# Side-chain edits in a minibinder against a Subtercola boreus polyketide cyclase

The surface that the binder covers on this polyketide cyclase from Subtercola boreus is built from a helix, short stretches of strand and the neighboring loops. Leucines, prolines and glycines make up much of it, with arginines and other polar residues among them.

Target sequence: MPHNDRFRRPAATHAFGQGRQVRAAGVLQEDVGGESPRTACGGVRTMVSIREHGWLASAAATVWEVVGSPSAITEWAPSIASAVMDGSLRTLTLKRGGEIVEEIVTLDDELRRIQYAVRSGLPVTAHLATVDVIPTGESSCLVLYSTDLSPDGLAAPIARSMQNSISALVERFGAYDDSSNRESEK

Starting binder, 65 residues: MEYSDDELISLIVNFIYRVMVDDEEIKGRIERALREKIPEIREEYKDLDDIINALIEEAMEVVDD

Here is the predicted structure of the unmutated complex.
Amino acid sequence: MPHNDRFRRPAATHAFGQGRQVRAAGVLQEDVGGESPRTACGGVRTMVSIREHGWLASAAATVWEVVGSPSAITEWAPSIASAVMDGSLRTLTLKRGGEIVEEIVTLDDELRRIQYAVRSGLPVTAHLATVDVIPTGESSCLVLYSTDLSPDGLAAPIARSMQNSISALVERFGAYDDSSNRESEK
Amino acid sequence: MEYSDDELISLIVNFIYRVMVDDEEIKGRIERALREKIPEIREEYKDLDDIINALIEEAMEVVDD
Repeated sequence: MPHNDRFRRPAATHAFGQGRQVRAAGVLQEDVGGESPRTACGGVRTMVSIREHGWLASAAATVWEVVGSPSAITEWAPSIASAVMDGSLRTLTLKRGGEIVEEIVTLDDELRRIQYAVRSGLPVTAHLATVDVIPTGESSCLVLYSTDLSPDGLAAPIARSMQNSISALVERFGAYDDSSNRESEK
Repeated sequence: MEYSDDELISLIVNFIYRVMVDDEEIKGRIERALREKIPEIREEYKDLDDIINALIEEAMEVVDD
């Protein structure tokens, strides 16, 4: 029987957490008042999940020096001209105009994982991106780049942007070819 | 999470231009198409996700044209 081992990886939904920001009963309840509330009908839409990957011919620690430095995203996200940190907020200036503000929500040097969420600058209603750098040998690693987002109409252009970022990482750090490694393993 | 029409149009046009299209004329055509359609889209849909999806569909029709 065919078994599909493709498993769903749940987005790390911010279902309920610490004091932060928003609560489950709906989206973020703005405390500033002022604006007429327009409650989204029907609650939360299903998120789309996108995942890209690259096999790199560089050690995980070497790749993590770039991926794990939030302001260094300009070195592997080709559309970004500058990235400036203010605490956990990363403000991106785009080469072709505009600004995106993201919050770094995970930066874990032990896991070699960075996660960030768009707070403004893209027409998303939910967004969480995750980049993992996983060692596969002394001089090789796997980069997993995923994004969970809404609405789903943004999936294609965002996936293309993520594919371009993976390509930039492969160009910078070298493509790893597992068949070469198998041949040397005798 | 709330966006004015100008904000939505700018966000969508700039993102698609950056990722899909490297042509100022097509960027301008997308912007004009979205400005023309957004009143109908906002009248038809009230959920922000549906509005954004409809605007993306309009922009992609210009790109594919």

Structures and outcomes alike come from computational prediction, and none has been measured in an experiment. Each step edits the baseline, meaning the best design so far, and is compared with it. The binder meets the target mainly through its helices 1 and 3.

## The binder's loops and helix 3

Step 1 makes V21→T in the loop after helix 1, where the valine's backbone hydrogen bonds to target R96. Binding-wise, the variant is predicted to be essentially unchanged, and the baseline stays. T21 holds no lasting contact with the target, which suggests that this hydrogen bond is dispensable.

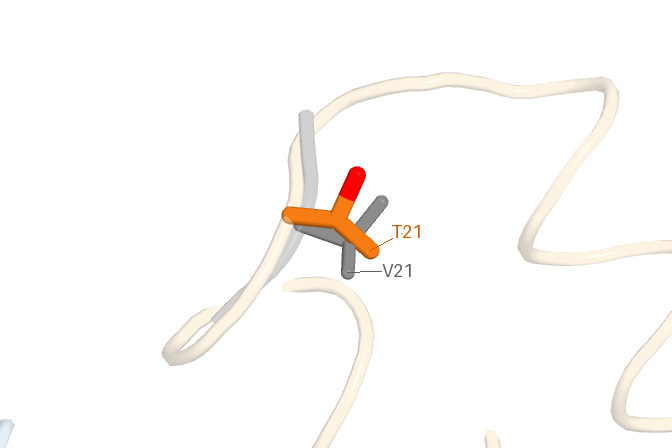
V21→T with the old binder laid onto the new pose and no target residue near enough to draw; close-ups show the old side chain gray, the new one orange and target residues blue. Here and below, any dashes link polar atoms that lie close in one sampled model; some don't hold up in repeat predictions, and the text doesn't count them.

Step 2 pairs E2→G with D49→S. E2 lies clear of the target, while D49, in helix 3, hydrogen bonds to target T125 and rests against T125 and P151. In terms of predicted binding, the pair makes the binder inferior to the baseline and is dropped. The binder moves, and S49 keeps the hydrogen bond but not the packing. Serine may be too short here, although the glycine could also contribute.

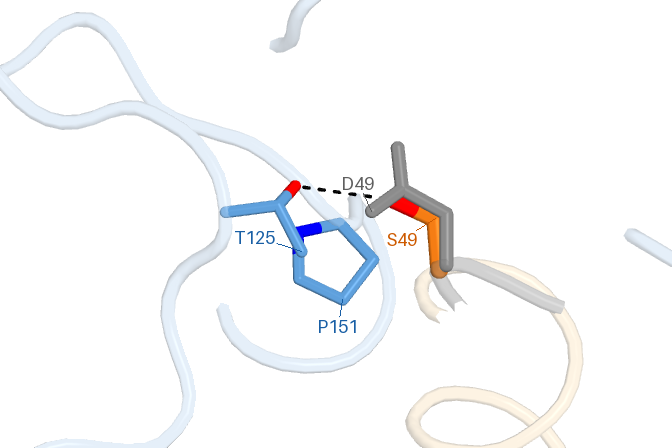
D49→S near target T125 and P151, with the old binder laid onto the new pose.

Step 3 introduces M1→W and D47→W at loop positions with no persistent target contact. The binder bearing both is predicted to underperform the baseline by a wide margin and is discarded. It cannot be placed reliably on the target, so no contacts explain the loss or single out either tryptophan.

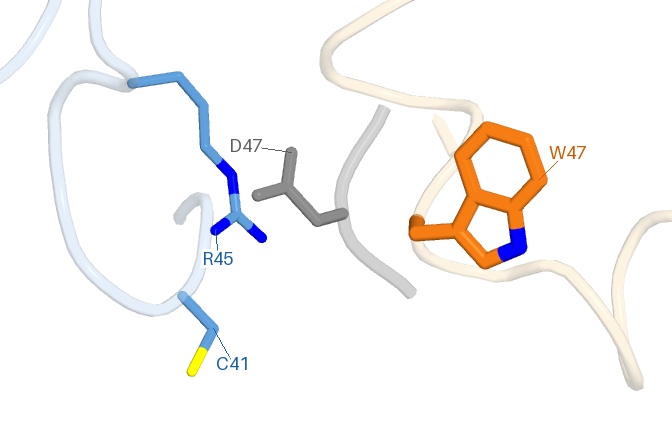
D47→W near target C41 and R45, with the variant laid onto the earlier design's pose.

Step 4 makes I52→T in helix 3, where isoleucine lies against target P123 and P151. Predicted binding is about the same, and the edit is not kept. T52 touches both prolines and also target L154, while helix 1 exchanges some contacts around target L122, P123 and P157. A smaller β-branched side chain apparently covers the prolines adequately.

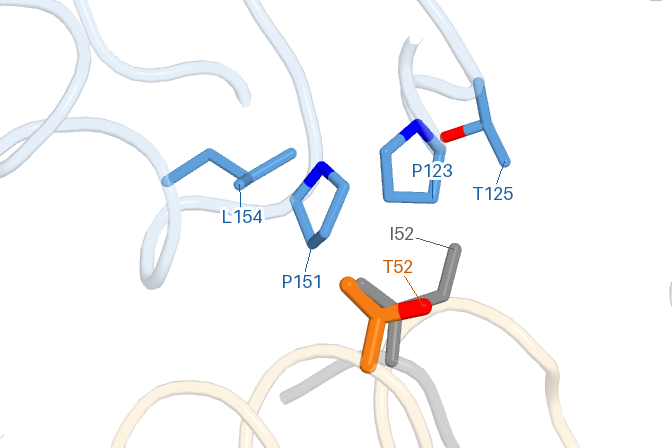
I52→T among target P123, T125, P151 and L154.

## Helix 1 and the loop that follows it

Step 5 makes M20→E at the end of helix 1, where methionine leans on target P157 and R160. In terms of binding the target, the edit is predicted to make the binder superior, and it enters the baseline. E20 forms a salt bridge with R160. A carboxylate probably suits this positively charged spot better than a neutral side chain does.

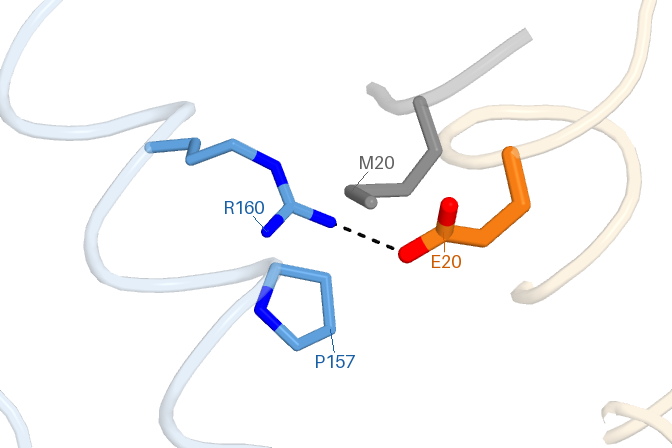
M20→E beside target P157 and R160.

Step 6 combines Y3→L, L11→Q and V19→W. Y3 hydrogen bonds to the backbone of target V124, L11 covers target G121, L122 and P123, and V19 touches target P157. The binder bearing all three underperforms in the prediction and is set aside. L3 loses contact, Q11 puts a polar amide on the same largely nonpolar patch, and binder V21 loses its bond to target R96. W19 reaches target L94, L122 and S161, hydrogen bonding to the serine. Losses elsewhere may outweigh these new contacts, but the effects cannot be separated.

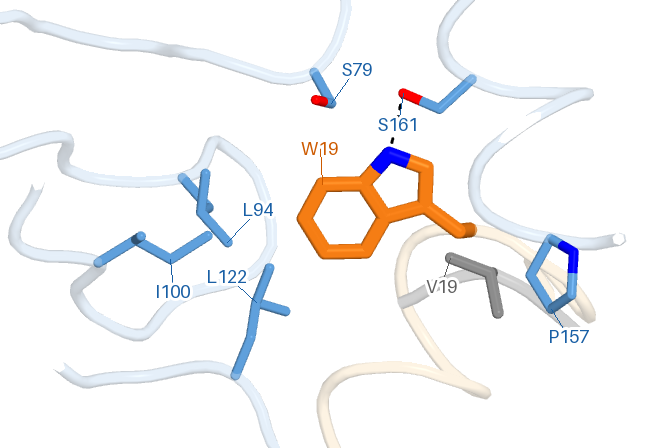
V19→W among target S79, L94, I100, L122, P157 and S161.

Step 7 joins F15→Q with D47→E. F15, in helix 1, nestles among target L122, P123, L154, P157 and I158, whereas D47 has no stable partner. Predicted binding is severely impaired, and neither edit is retained. Q15 touches only P157, and E47 remains free. Although binder R18 and V19 pick up contacts, losing the ring from this hydrophobic pocket is the likeliest cause.

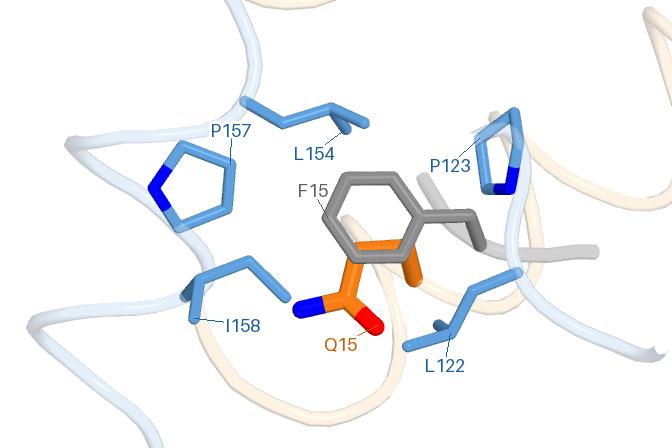
F15→Q among target L122, P123, L154, P157 and I158.

Step 8 makes Y17→F and D22→E. Y17 lies against target R96 and hydrogen bonds to it through the backbone, while D22 only grazes it. In terms of predicted binding, the variant is on par with the baseline, which stays. F17 merely brushes R96, and E22 is unengaged. Binder F15 also loses touch with target I158, and the salt bridge from binder E20 to target R160 lapses. The contacts do not explain why these losses cost so little.

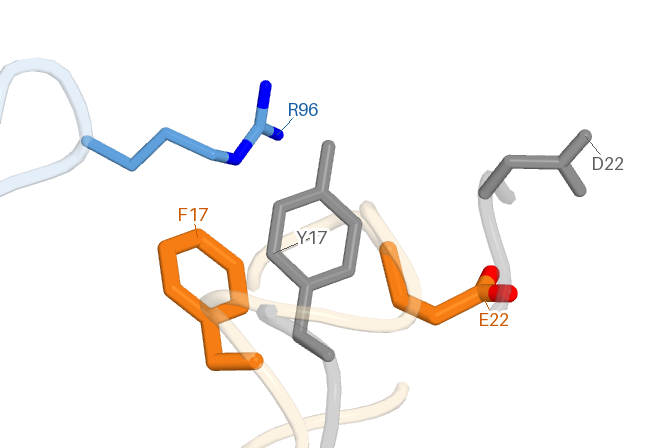
Y17→F and D22→E near target R96.

Step 9 makes R18→N and D22→P. R18 touches target L94 and has backbone hydrogen bonds involving target R96 and G121, while D22 again just skims R96. The binder bearing this pair is predicted to outperform the baseline and replaces it. N18 stays against L94 and hydrogen bonds to the backbone of target R96 and G97. The backbone of P22 bonds to R96 as that of V21 lets go, and binder Y17 and V21 make new contacts with the arginine. A short amide may fit the target's backbone well, and proline may stiffen the binder's loop, but neither edit is tested alone.

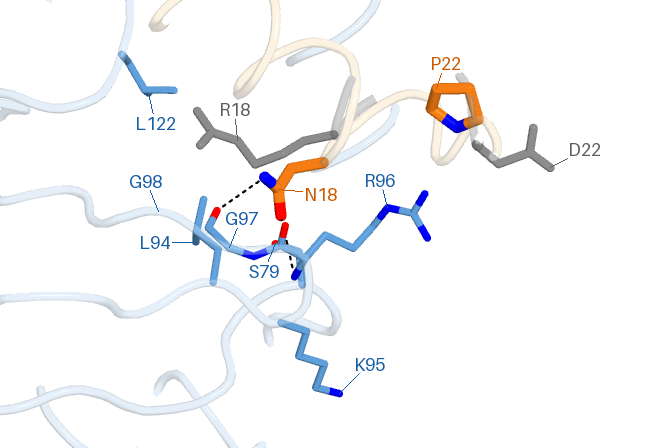
R18→N and D22→P with target S79, L94, K95, R96, G97, G98 and L122.

Step 10 makes F15→Y, adding a hydroxyl to the ring held by target L122, P123, L154, P157 and I158. Binding-wise, the variant is predicted to be greatly impaired, so phenylalanine stays. Y15 keeps only L122 and P157. Together with step 7, this suggests a snug pocket that accommodates polar groups poorly, even on an aromatic ring.

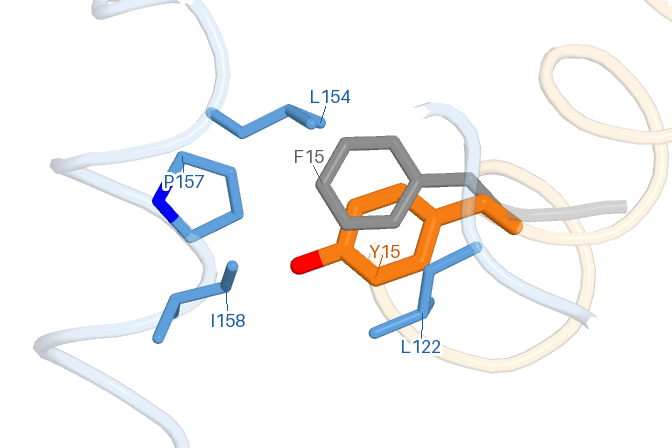
F15→Y near target L122, L154, P157 and I158, with the old binder laid onto the new pose.

## Across helices 1 and 3

Step 11 combines Y17→R, V19→E and D49→E. Y17 rests against and hydrogen bonds to target R96, and V19 touches target P157. D49 holds target T125 and P151 and, in this baseline, forms a salt bridge with target R45. In terms of predicted binding, the variant is far inferior and is rejected. The binder repositions: R17 remains against R96, E19 against P157, and E49 keeps T125 and P151 but not R45. Binder E20 and P22 lose their bonds to target R160 and R96. Like charges meeting at R96, a carboxylate on a nonpolar proline and the longer acid at 49 could each be responsible.

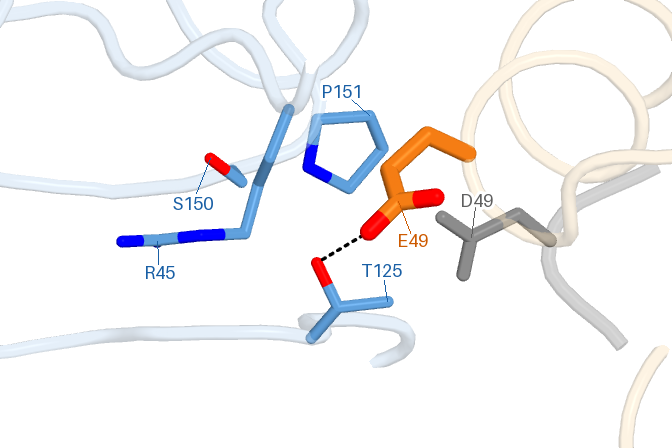
D49→E with target R45, T125, S150 and P151.

Step 12 makes D49→I alone, replacing the aspartate that engages target R45, T125 and P151. The binder bearing it is predicted to underperform badly, and D49 is retained. No trustworthy placement emerges. Isoleucine can supply neither the side-chain hydrogen bond nor the charge. Since serine and glutamate keep the bond to T125 yet also appear in poorer variants, aspartate's length and charge may both matter.

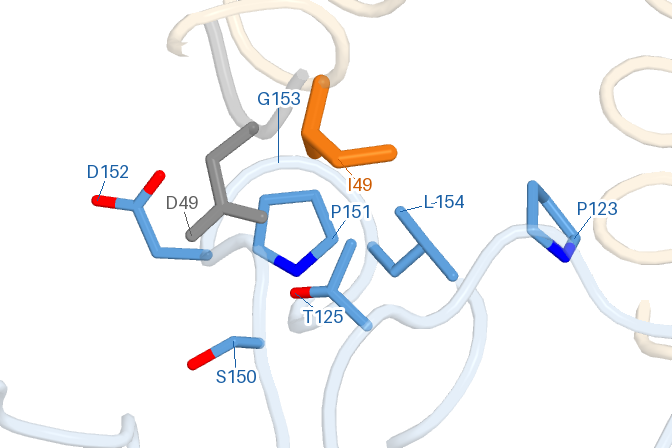
D49→I near target P123, T125, S150, P151, D152, G153 and L154, with the variant laid onto the earlier design's pose.

Step 13 makes I12→V, N14→Q and V19→F in helix 1. I12 touches target P123, N14 hydrogen bonds to the backbone of target G97, and V19 touches target P157. Binding-wise, the variant is predicted to be improved, and all three edits carry forward. V12 and Q14 keep their predecessors' partners, while F19 settles against target L122, I158 and S161. The binder adjusts its position, binder E20 gains contact with P157, and the contacts around target R96 reshuffle. Fuller coverage of nonpolar surface by F19 is a plausible cause, though it is not isolated, and tryptophan here belonged to a poorer variant in step 6.

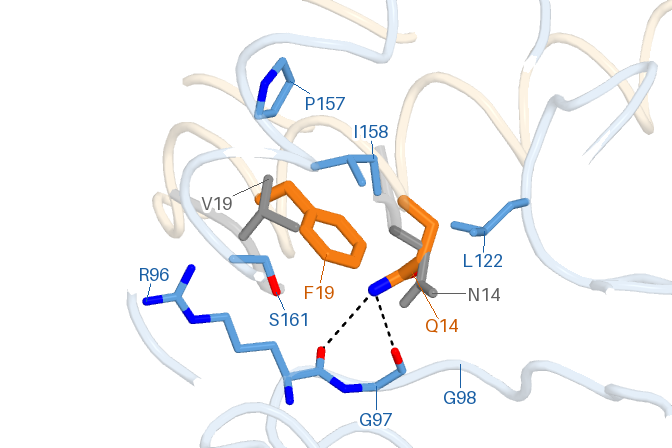
V19→F and N14→Q with target R96, G97, G98, L122, P157, I158 and S161.

Step 14 pairs V21→T with E44→K, the latter in helix 2. Neither old residue consistently touches the target in this baseline. In terms of predicted binding, the pair leaves the binder on par with the baseline and is not adopted. The binder shifts, T21 meets target R96, and K44 stays away. Binder N18 loses a backbone bond to R96 as P22 trades its packing there for one. As in step 1, position 21 seems tolerant of threonine.

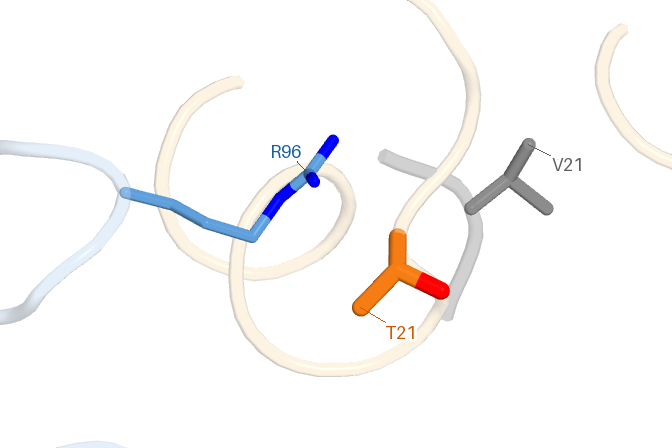
V21→T beside target R96.

Step 15 makes Q14→Y and I52→M. Q14 hydrogen bonds to the backbone of target G97, and I52 covers target P123 and P151. The binder bearing both is predicted to fall far short, and the baseline stands. Y14 touches G97 without the hydrogen bond, and M52 adds target V124 to the prolines. The binder is displaced, with Y3 and N18 losing their bonds to target V124 and R96. The larger side chains may crowd the interface, though either could dominate.

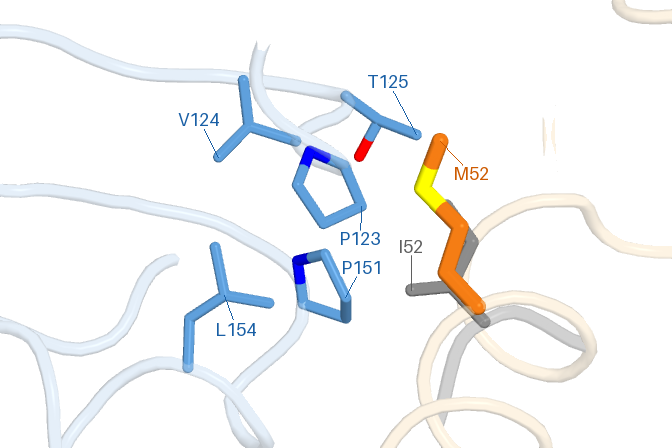
I52→M among target P123, V124, T125, P151 and L154.

Step 16 combines M1→V, F19→D and D49→V. M1 is free of the target, F19 covers target L122, I158 and S161, and D49 holds target T125 and P151. Predicted binding is heavily impaired, and the edits are dropped. The complex is too uncertain to yield contacts. A charge facing nonpolar residues at 19 and a nonpolar group at 49 are both plausible liabilities, the latter echoing step 12.

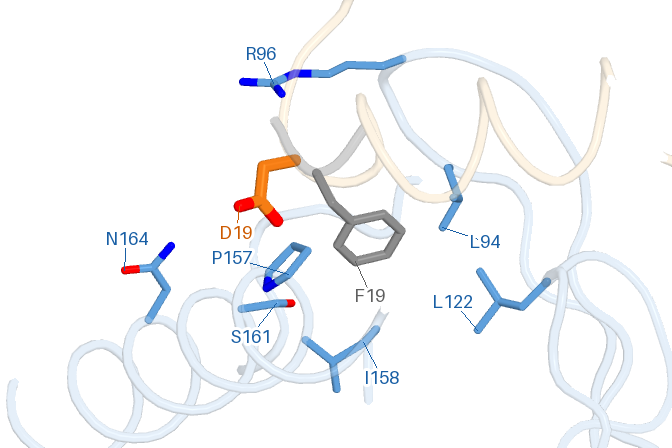
F19→D near target L94, R96, L122, P157, I158, S161 and N164, with the variant laid onto the earlier design's pose.

Step 17 makes F19→Y and D47→I. F19 lies against target L122, I158 and S161, and D47 forms a salt bridge with target R45 in this baseline. In terms of predicted binding, the variant is far inferior and is not kept. Its position on the target is unresolved. The hydroxyl may fit poorly, as at position 15, or removing the acid may be costly; the pair cannot distinguish these explanations.

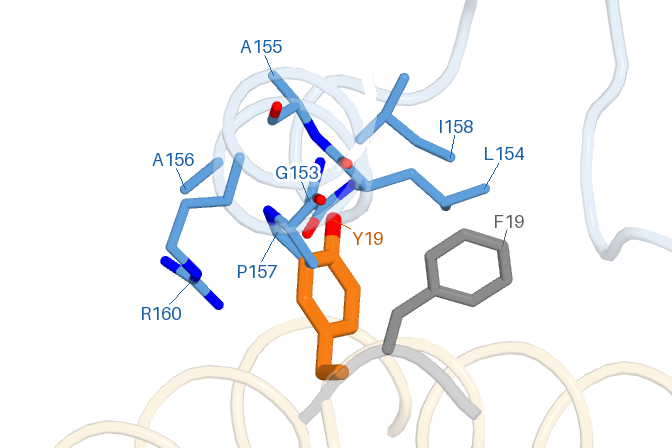
F19→Y near target G153, L154, A155, A156, P157, I158 and R160, with the variant laid onto the earlier design's pose.

## The interface as a whole

The best design is that of step 13, carrying I12→V, N14→Q, R18→N, V19→F, M20→E and D22→P. It is predicted to bind far better than the starting binder, with a confidently modelled interface.

Final binder: MEYSDDELISLVVQFIYNFEVPDEEIKGRIERALREKIPEIREEYKDLDDIINALIEEAMEVVDD

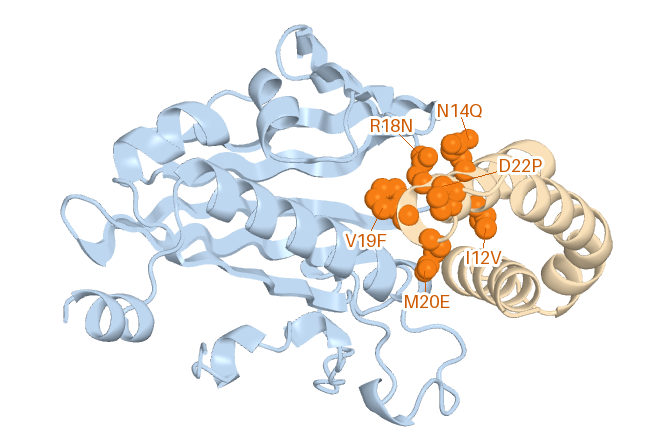
The whole final complex, with the target pale blue, the binder pale orange and side chains that differ from the start as orange spheres.

The predictions favor a nonpolar center on helix 1. Binder F15 fills the pocket formed by target L122, P123, L154, P157 and I158, with F19 beside it and L11 and V12 over target P123. On helix 3, position 52 covers target P123 and P151 about equally well as isoleucine or threonine. Binder L48, N53 and I56 also contact the target but are never varied.

Around this center, the predictions favor well-matched polar groups: binder D49 at target T125, an acid at 20 facing target R160, and amides at 14 and 18 along the backbone of target G97, with P22 against target R96. The evidence is most direct for F15, E20 and D49, each tested by a lone edit. The clearest things to avoid are a polar group at 15 and a nonpolar side chain at 49. Acids or tyrosine at 19, replacement of D47, and larger residues at 14 and 52 also look unfavorable, though only in combination with other edits.